Designing a nanobody against a FeoA-like domain

How can a binder pair with an exposed strand and cover a hydrophobic patch while also accommodating the charged side chains around them? That is the problem posed by this site on a ferrous iron transporter FeoA-like domain-containing protein from unclassified Deltaproteobacteria. All structures and binding outcomes here are computed, and none has been measured.

Target sequence: MTLDQVQVGSDFTISAIRARGEIRKRLVDMGFVHGANGKVLRKALLGDPIELRLGTYLISVRAAEAQNIEVGT

Starting nanobody: QVQLVESGGGLVQPGGSLRLSCAASGFTISSYAMGWFRQDPGKEREFVAALSEGGGSTAYADSVKGRFTISRDNAKNTLYLQMNNPKPEDTAVYYCARVEIIGSFTIVRLDAYWGQGTQVTVSS

Numbering is sequential along each chain and follows no antibody scheme. In the starting model, the binder's CDR3 loop runs alongside the target from Thr56 to Arg62 and reaches the helix bearing Ile23, Arg26, Leu27 and Met30. Each design is compared with the parent sequence, meaning the best one so far.

1. What happens when Gly103→Lys adds a positive side chain to the loop? Result: predicted affinity is higher. Glycine only grazes target Glu65, whereas lysine forms a salt bridge with it and also lies against target Ile23. The gain plausibly comes from a side chain that offers both a charged tip and a hydrocarbon stem. This design becomes the parent sequence.

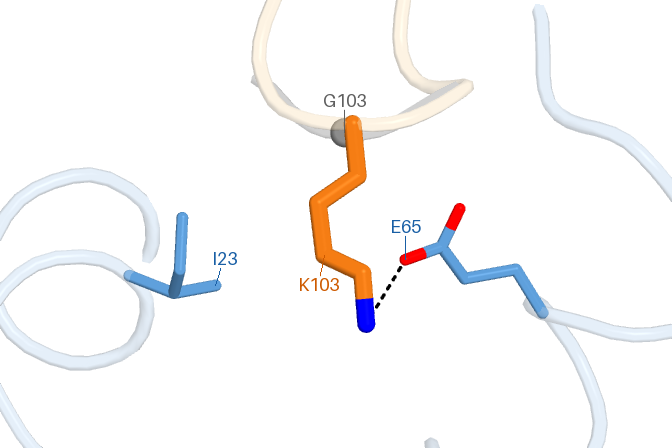
Gly103→Lys is shown with the old residue in gray, the new one in orange, and target Ile23 and Glu65 in blue. These views use one predicted model apiece and draw its polar contacts as dashes; some don't hold up in repeat predictions, and the text doesn't count them.

2. How does the neighbouring position respond to an amide, Ile102→Gln? Result: the mutation is predicted to be strongly deleterious. Isoleucine rests against Ile23, Arg26 and Leu27 on the target helix. With glutamine, the binder cannot be placed reliably, so its new contacts are unknown. A polar amide is probably a poor cover for this largely hydrocarbon surface.

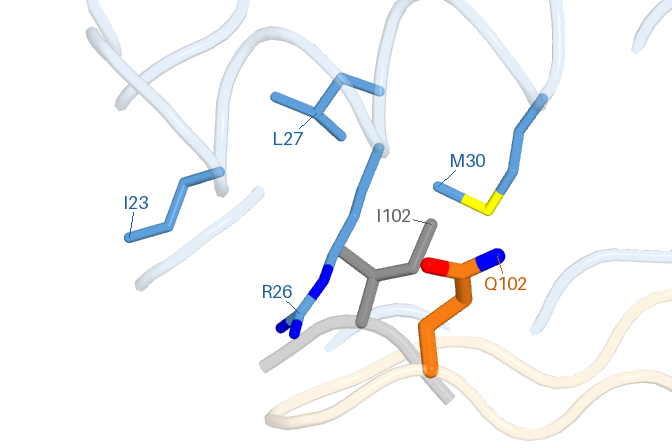
Ile102→Gln appears beside target Ile23, Arg26, Leu27 and Met30.

3. What does Arg109→Gly + Asp111→Glu do further along the loop? Result: the modelled interaction gets much weaker. Arginine leans on target Tyr57, while glycine only brushes Tyr57 and Thr56, and Glu111 loses aspartate's faint contact with Thr56. Elsewhere, binder Asp62 leaves target Ala44, and binder Ser104 settles against target Glu65 but loses its side-chain hydrogen bonds to Glu65 and the Arg62 backbone. Glycine may loosen the loop, though the two mutations cannot be separated.

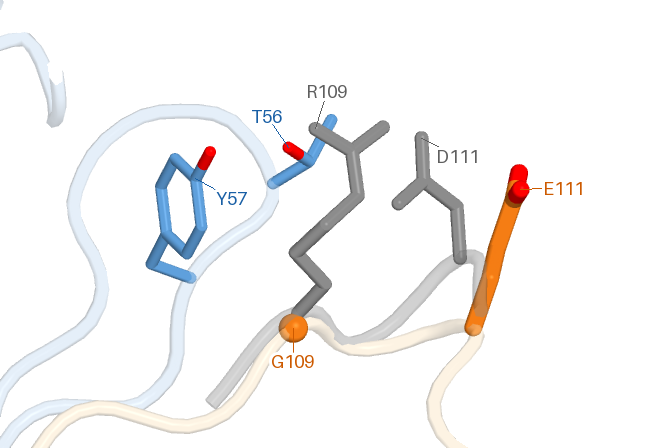
Arg109→Gly + Asp111→Glu is drawn with target Thr56 and Tyr57.

4. What follows from trading charge for hydrophobicity with Glu100→Met? Result: predicted affinity is far lower. Glutamate makes a salt bridge with target Arg26 and touches Met30, while the variant yields no dependable model of the complex. Methionine might suit Met30, but it cannot pair with arginine's charge, which suggests that the salt bridge matters.

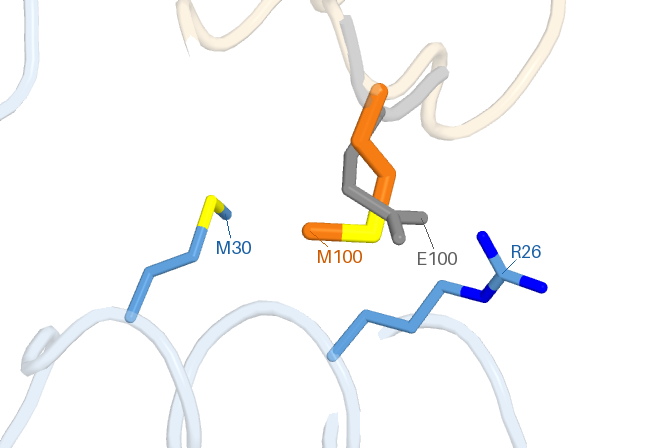
Glu100→Met is shown near target Arg26 and Met30.

5. How does Phe105→His + Arg109→Gly fare? Result: the pair is predicted to be highly deleterious. Phenylalanine sits among target Leu27, Phe32, Val61, Glu65 and Ile69, and arginine meets Tyr57. The variant has no trustworthy bound arrangement. Smaller, more polar histidine may fill this mostly hydrophobic pocket poorly, but Arg109→Gly, also present in design 3, could share the blame.

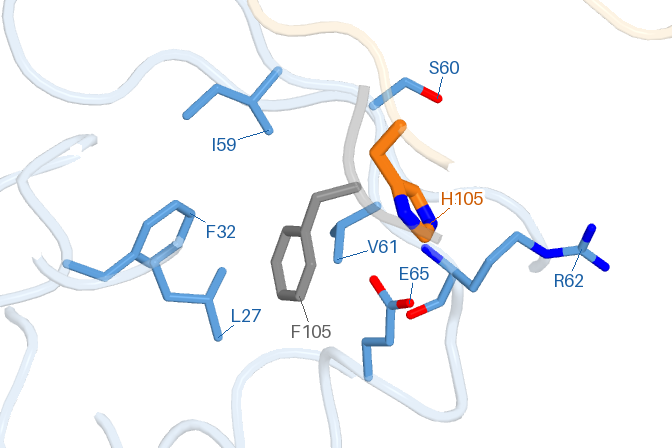
Phe105→His is shown with target residues including Leu27, Phe32, Val61 and Glu65.

6. What is the effect of Ile102→Thr + Asp111→Asn? Result: the modelled interaction weakens sharply. In the parent sequence, Ile102 covers target Ile23, Arg26 and Leu27, while Asp111 hardly reaches Thr56. The variant's placement is uncertain. Threonine keeps isoleucine's branching but is shorter and more polar, making it the likelier cause in light of design 2, although it is not tested alone.

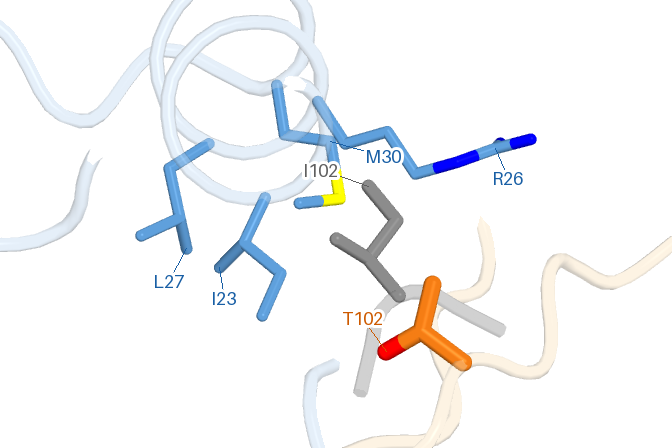
Ile102→Thr appears with target Ile23, Arg26, Leu27 and Met30.

7. How does the strand pairing respond to an aromatic ring, Val108→Tyr? Result: there is a large drop in predicted affinity. Both residues touch target Leu58 and hydrogen-bond to it backbone to backbone, so the local contacts do not explain the drop. However, binder Phe37 loses contact with Leu58, and binder Ser104 loses a hydrogen bond to target Glu65. The larger ring may disturb how the loop and framework sit together.

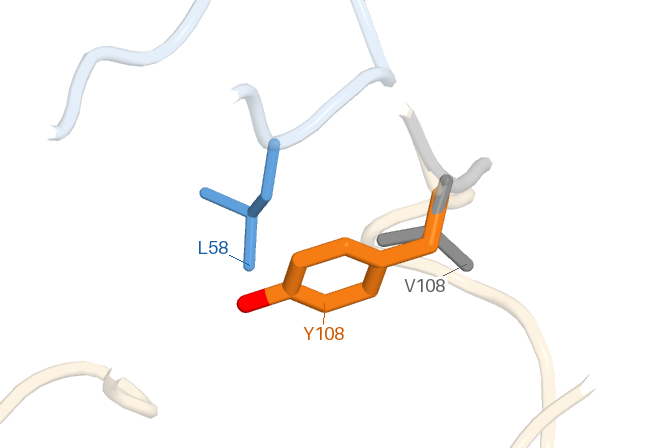
Val108→Tyr is drawn next to target Leu58.

8. What if Ser104→Asp replaces a hydroxyl with a carboxylate? Result: predicted affinity is lower. Serine hydrogen-bonds to target Glu65 and the backbone of Arg62. Aspartate still touches both residues, but it loses those bonds and brings its negative charge close to Glu65. Repulsion and lost hydrogen bonding are the likely costs.

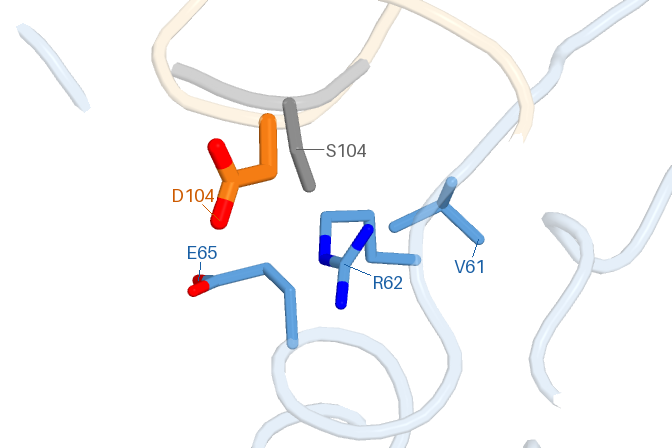
Ser104→Asp is shown beside target Val61, Arg62 and Glu65.

9. What does a carboxylate do in the middle of the loop, as Ile107→Asp? Result: it is predicted to be severely deleterious. Isoleucine nestles against target Met30, Tyr57 and Ile59, and no reliable complex emerges with aspartate. Burying a charge here would probably strip away its water without supplying an opposite charge in return.

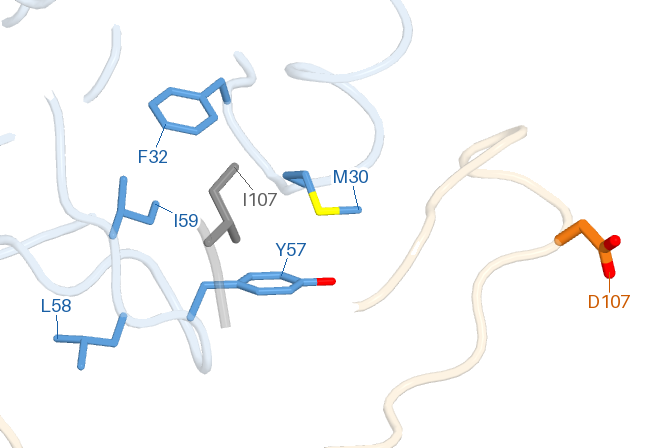
Ile107→Asp is overlaid on the parent's pose, with target Met30, Phe32, Tyr57, Leu58 and Ile59.

10. With target Arg26 nearby, how does Ile102→Glu perform? Result: the modelled interaction becomes far weaker. Isoleucine contacts target Ile23 and Leu27 as well as Arg26, whereas the glutamate variant cannot be positioned with any certainty. Together with glutamine and threonine, this suggests that the position needs hydrophobic contact, which a possible charge pair does not replace.

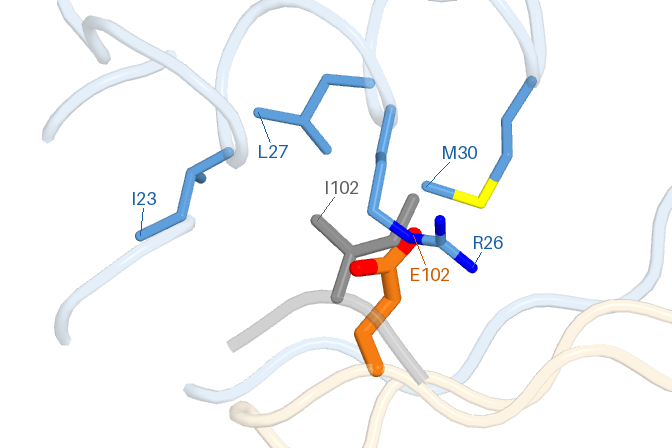
Ile102→Glu is drawn with target Ile23, Arg26, Leu27 and Met30.

11. What comes of shortening two side chains with Ser104→Gly + Arg109→Asn? Result: the pair is predicted to be beneficial. Gly104 gives up serine's bonds to target Glu65 and now hydrogen-bonds to the Arg62 backbone through its own backbone. Asn109 keeps the contact with target Tyr57 and adds a hydrogen bond to Thr56, while binder Lys103 slips off target Ile23. Glycine's conformational freedom, asparagine's new bond or both could explain the gain. Both mutations join the parent sequence.

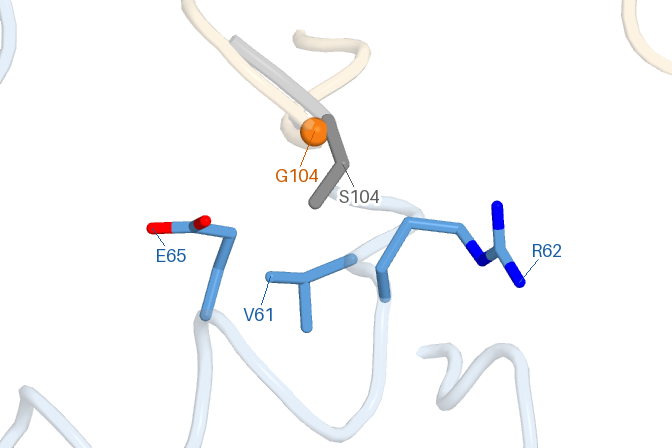
Ser104→Gly appears alongside target Val61, Arg62 and Glu65.

12. How does Phe105→Tyr + Thr106→Ile change matters? Result: the modelled interaction gets stronger. The ring at 105 keeps target Leu27, Val61 and Glu65 as neighbours but exchanges Phe32 and Ile69 for Ile23 and Ile59. Ile106 retains threonine's backbone hydrogen bond with target Ser60. Tyrosine may sit better in the pocket, or isoleucine may steady the strand, but neither can be credited alone. Both are carried forward into the parent sequence.

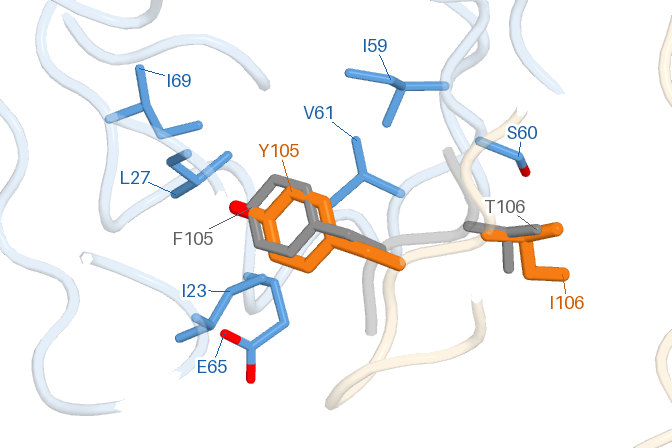
Phe105→Tyr + Thr106→Ile is shown with target Ile23, Leu27, Ile59, Ser60, Val61, Glu65 and Ile69.

13. What if the aromatic ring moves along the loop, through Tyr105→Thr + Ile107→Tyr? Result: predicted affinity falls steeply. In the parent sequence, Tyr105 spans the pocket between target Ile23 and Val61, and Ile107 meets Met30, Tyr57 and Ile59. The variant's contacts cannot be established. Threonine may leave a gap, tyrosine may crowd its new site, or both.

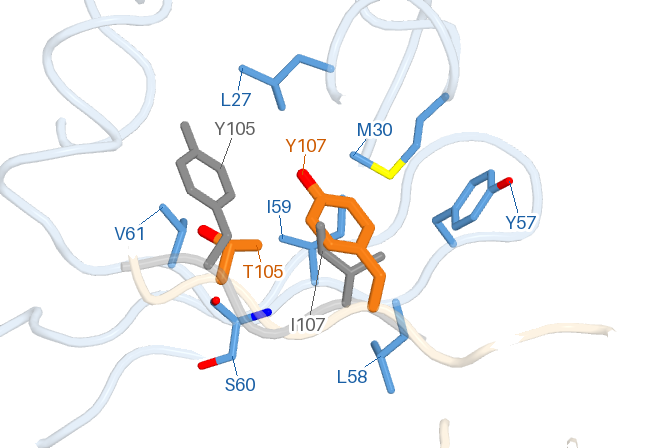
Tyr105→Thr + Ile107→Tyr is overlaid on the parent's pose, with target residues including Leu27, Met30, Tyr57, Ile59 and Val61.

14. How does a branched aliphatic side chain compare with the ring in Tyr105→Ile? Result: the mutation is predicted to be deleterious. Isoleucine keeps contact with target Val61 and Glu65 but no longer reaches Ile23, Leu27 or Ile59. Binder Gly104 loses its backbone bond to target Arg62, binder Asp62 leaves target Ala44 for a salt bridge with that arginine, and binder Lys65 brings a like charge near it. Binder Ile101 gains a backbone hydrogen bond to target Arg26. Hydrophobicity alone seems insufficient without the ring's reach.

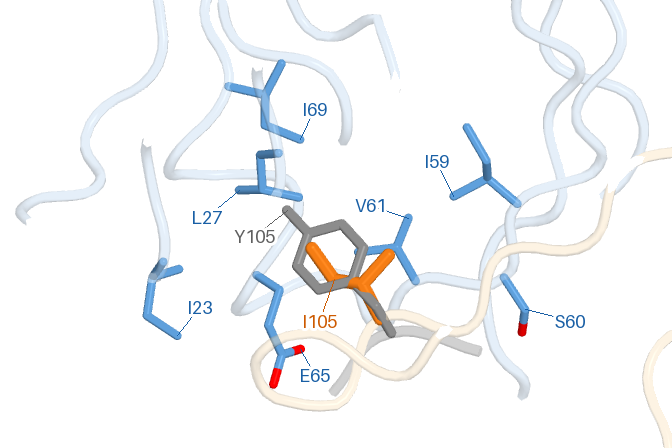
Tyr105→Ile is drawn among target residues including Ile23, Leu27, Ile59, Val61 and Glu65.

15. What does added hydrophobic bulk do in Gly104→Leu + Ile107→Trp? Result: the modelled interaction is greatly weakened. Gly104 bonds to the backbone of target Arg62 and Ile107 fits against Met30, Tyr57 and Ile59, but the variant settles into no convincing arrangement. Leucine may restrict the backbone and tryptophan may be too large, though either alone could account for the loss.

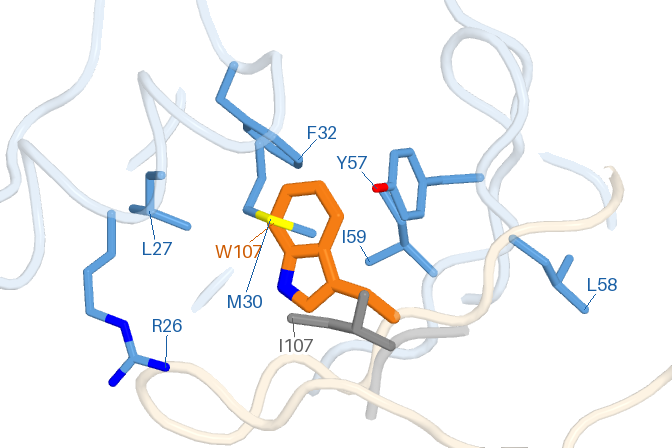
Ile107→Trp is shown with target residues including Met30, Phe32, Tyr57 and Ile59.

16. What happens with Gly104→Val + Tyr105→Leu? Result: predicted affinity is much lower. Valine touches target Arg62 but lacks glycine's backbone bond to it. Leucine keeps target Ile23, Leu27 and Val61 while losing Ile59 and Glu65, and binder Lys103 regains contact with Ile23. The missing bond and a less completely filled pocket may both contribute.

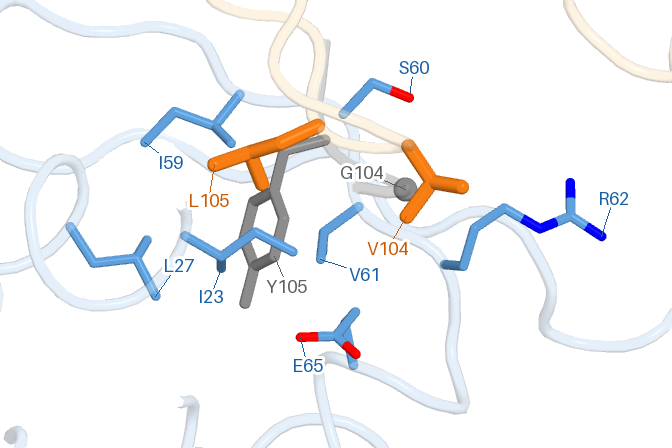
Gly104→Val + Tyr105→Leu appears with target residues including Ile23, Leu27, Val61, Arg62 and Glu65.

The best design overall is design 12, which carries Gly103→Lys + Ser104→Gly + Phe105→Tyr + Thr106→Ile + Arg109→Asn. Its interface is modelled with confidence, and its predicted affinity is far higher than that of the starting nanobody.

Final sequence: QVQLVESGGGLVQPGGSLRLSCAASGFTISSYAMGWFRQDPGKEREFVAALSEGGGSTAYADSVKGRFTISRDNAKNTLYLQMNNPKPEDTAVYYCARVEIIKGYIIVNLDAYWGQGTQVTVSS

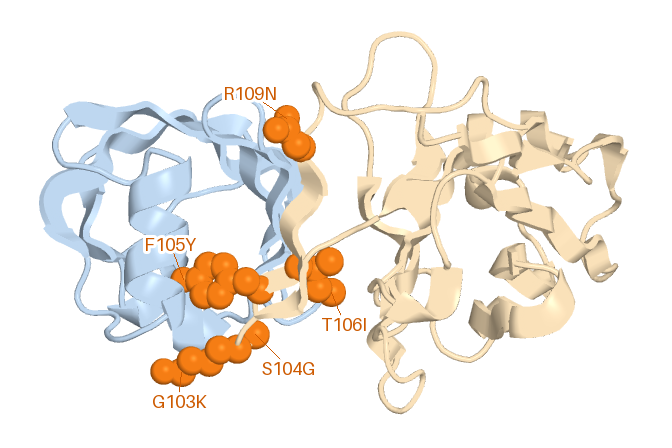
The whole final complex shows the target in pale blue and the binder in pale orange, with side chains that differ from the start as orange spheres.

What, then, does this target want from a binder? The predictions favor a CDR3 that lies along it as an extra strand, with binder positions 104, 106, 108 and 110 making backbone hydrogen bonds to target Arg62, Ser60, Leu58 and Thr56, respectively. The binder's framework adds contacts that are not tested by mutation, including Phe37 against target Leu58 and a salt bridge from Glu44 to target Arg53.

For the binder's hydrophobic side chains, the predictions favor a close match in size: isoleucine at 102 against the target helix, a large ring such as tyrosine or phenylalanine at 105, isoleucine at 107 and compact valine at 108. Around these, they favor complementary charges, with Glu100 facing target Arg26 and Lys103 near target Glu65. Glycine at 104 and asparagine at 109 are favored as a pair, as are tyrosine at 105 and isoleucine at 106.

The predictions argue against polar or acidic residues at 102, aspartate at 104 or 107, a hydrophobic replacement for Glu100, loss of the ring at 105 and a bulky ring at 108. On the less direct evidence of paired mutations, they also discourage glycine at 109, branched hydrophobic residues at 104 and large aromatics at 107.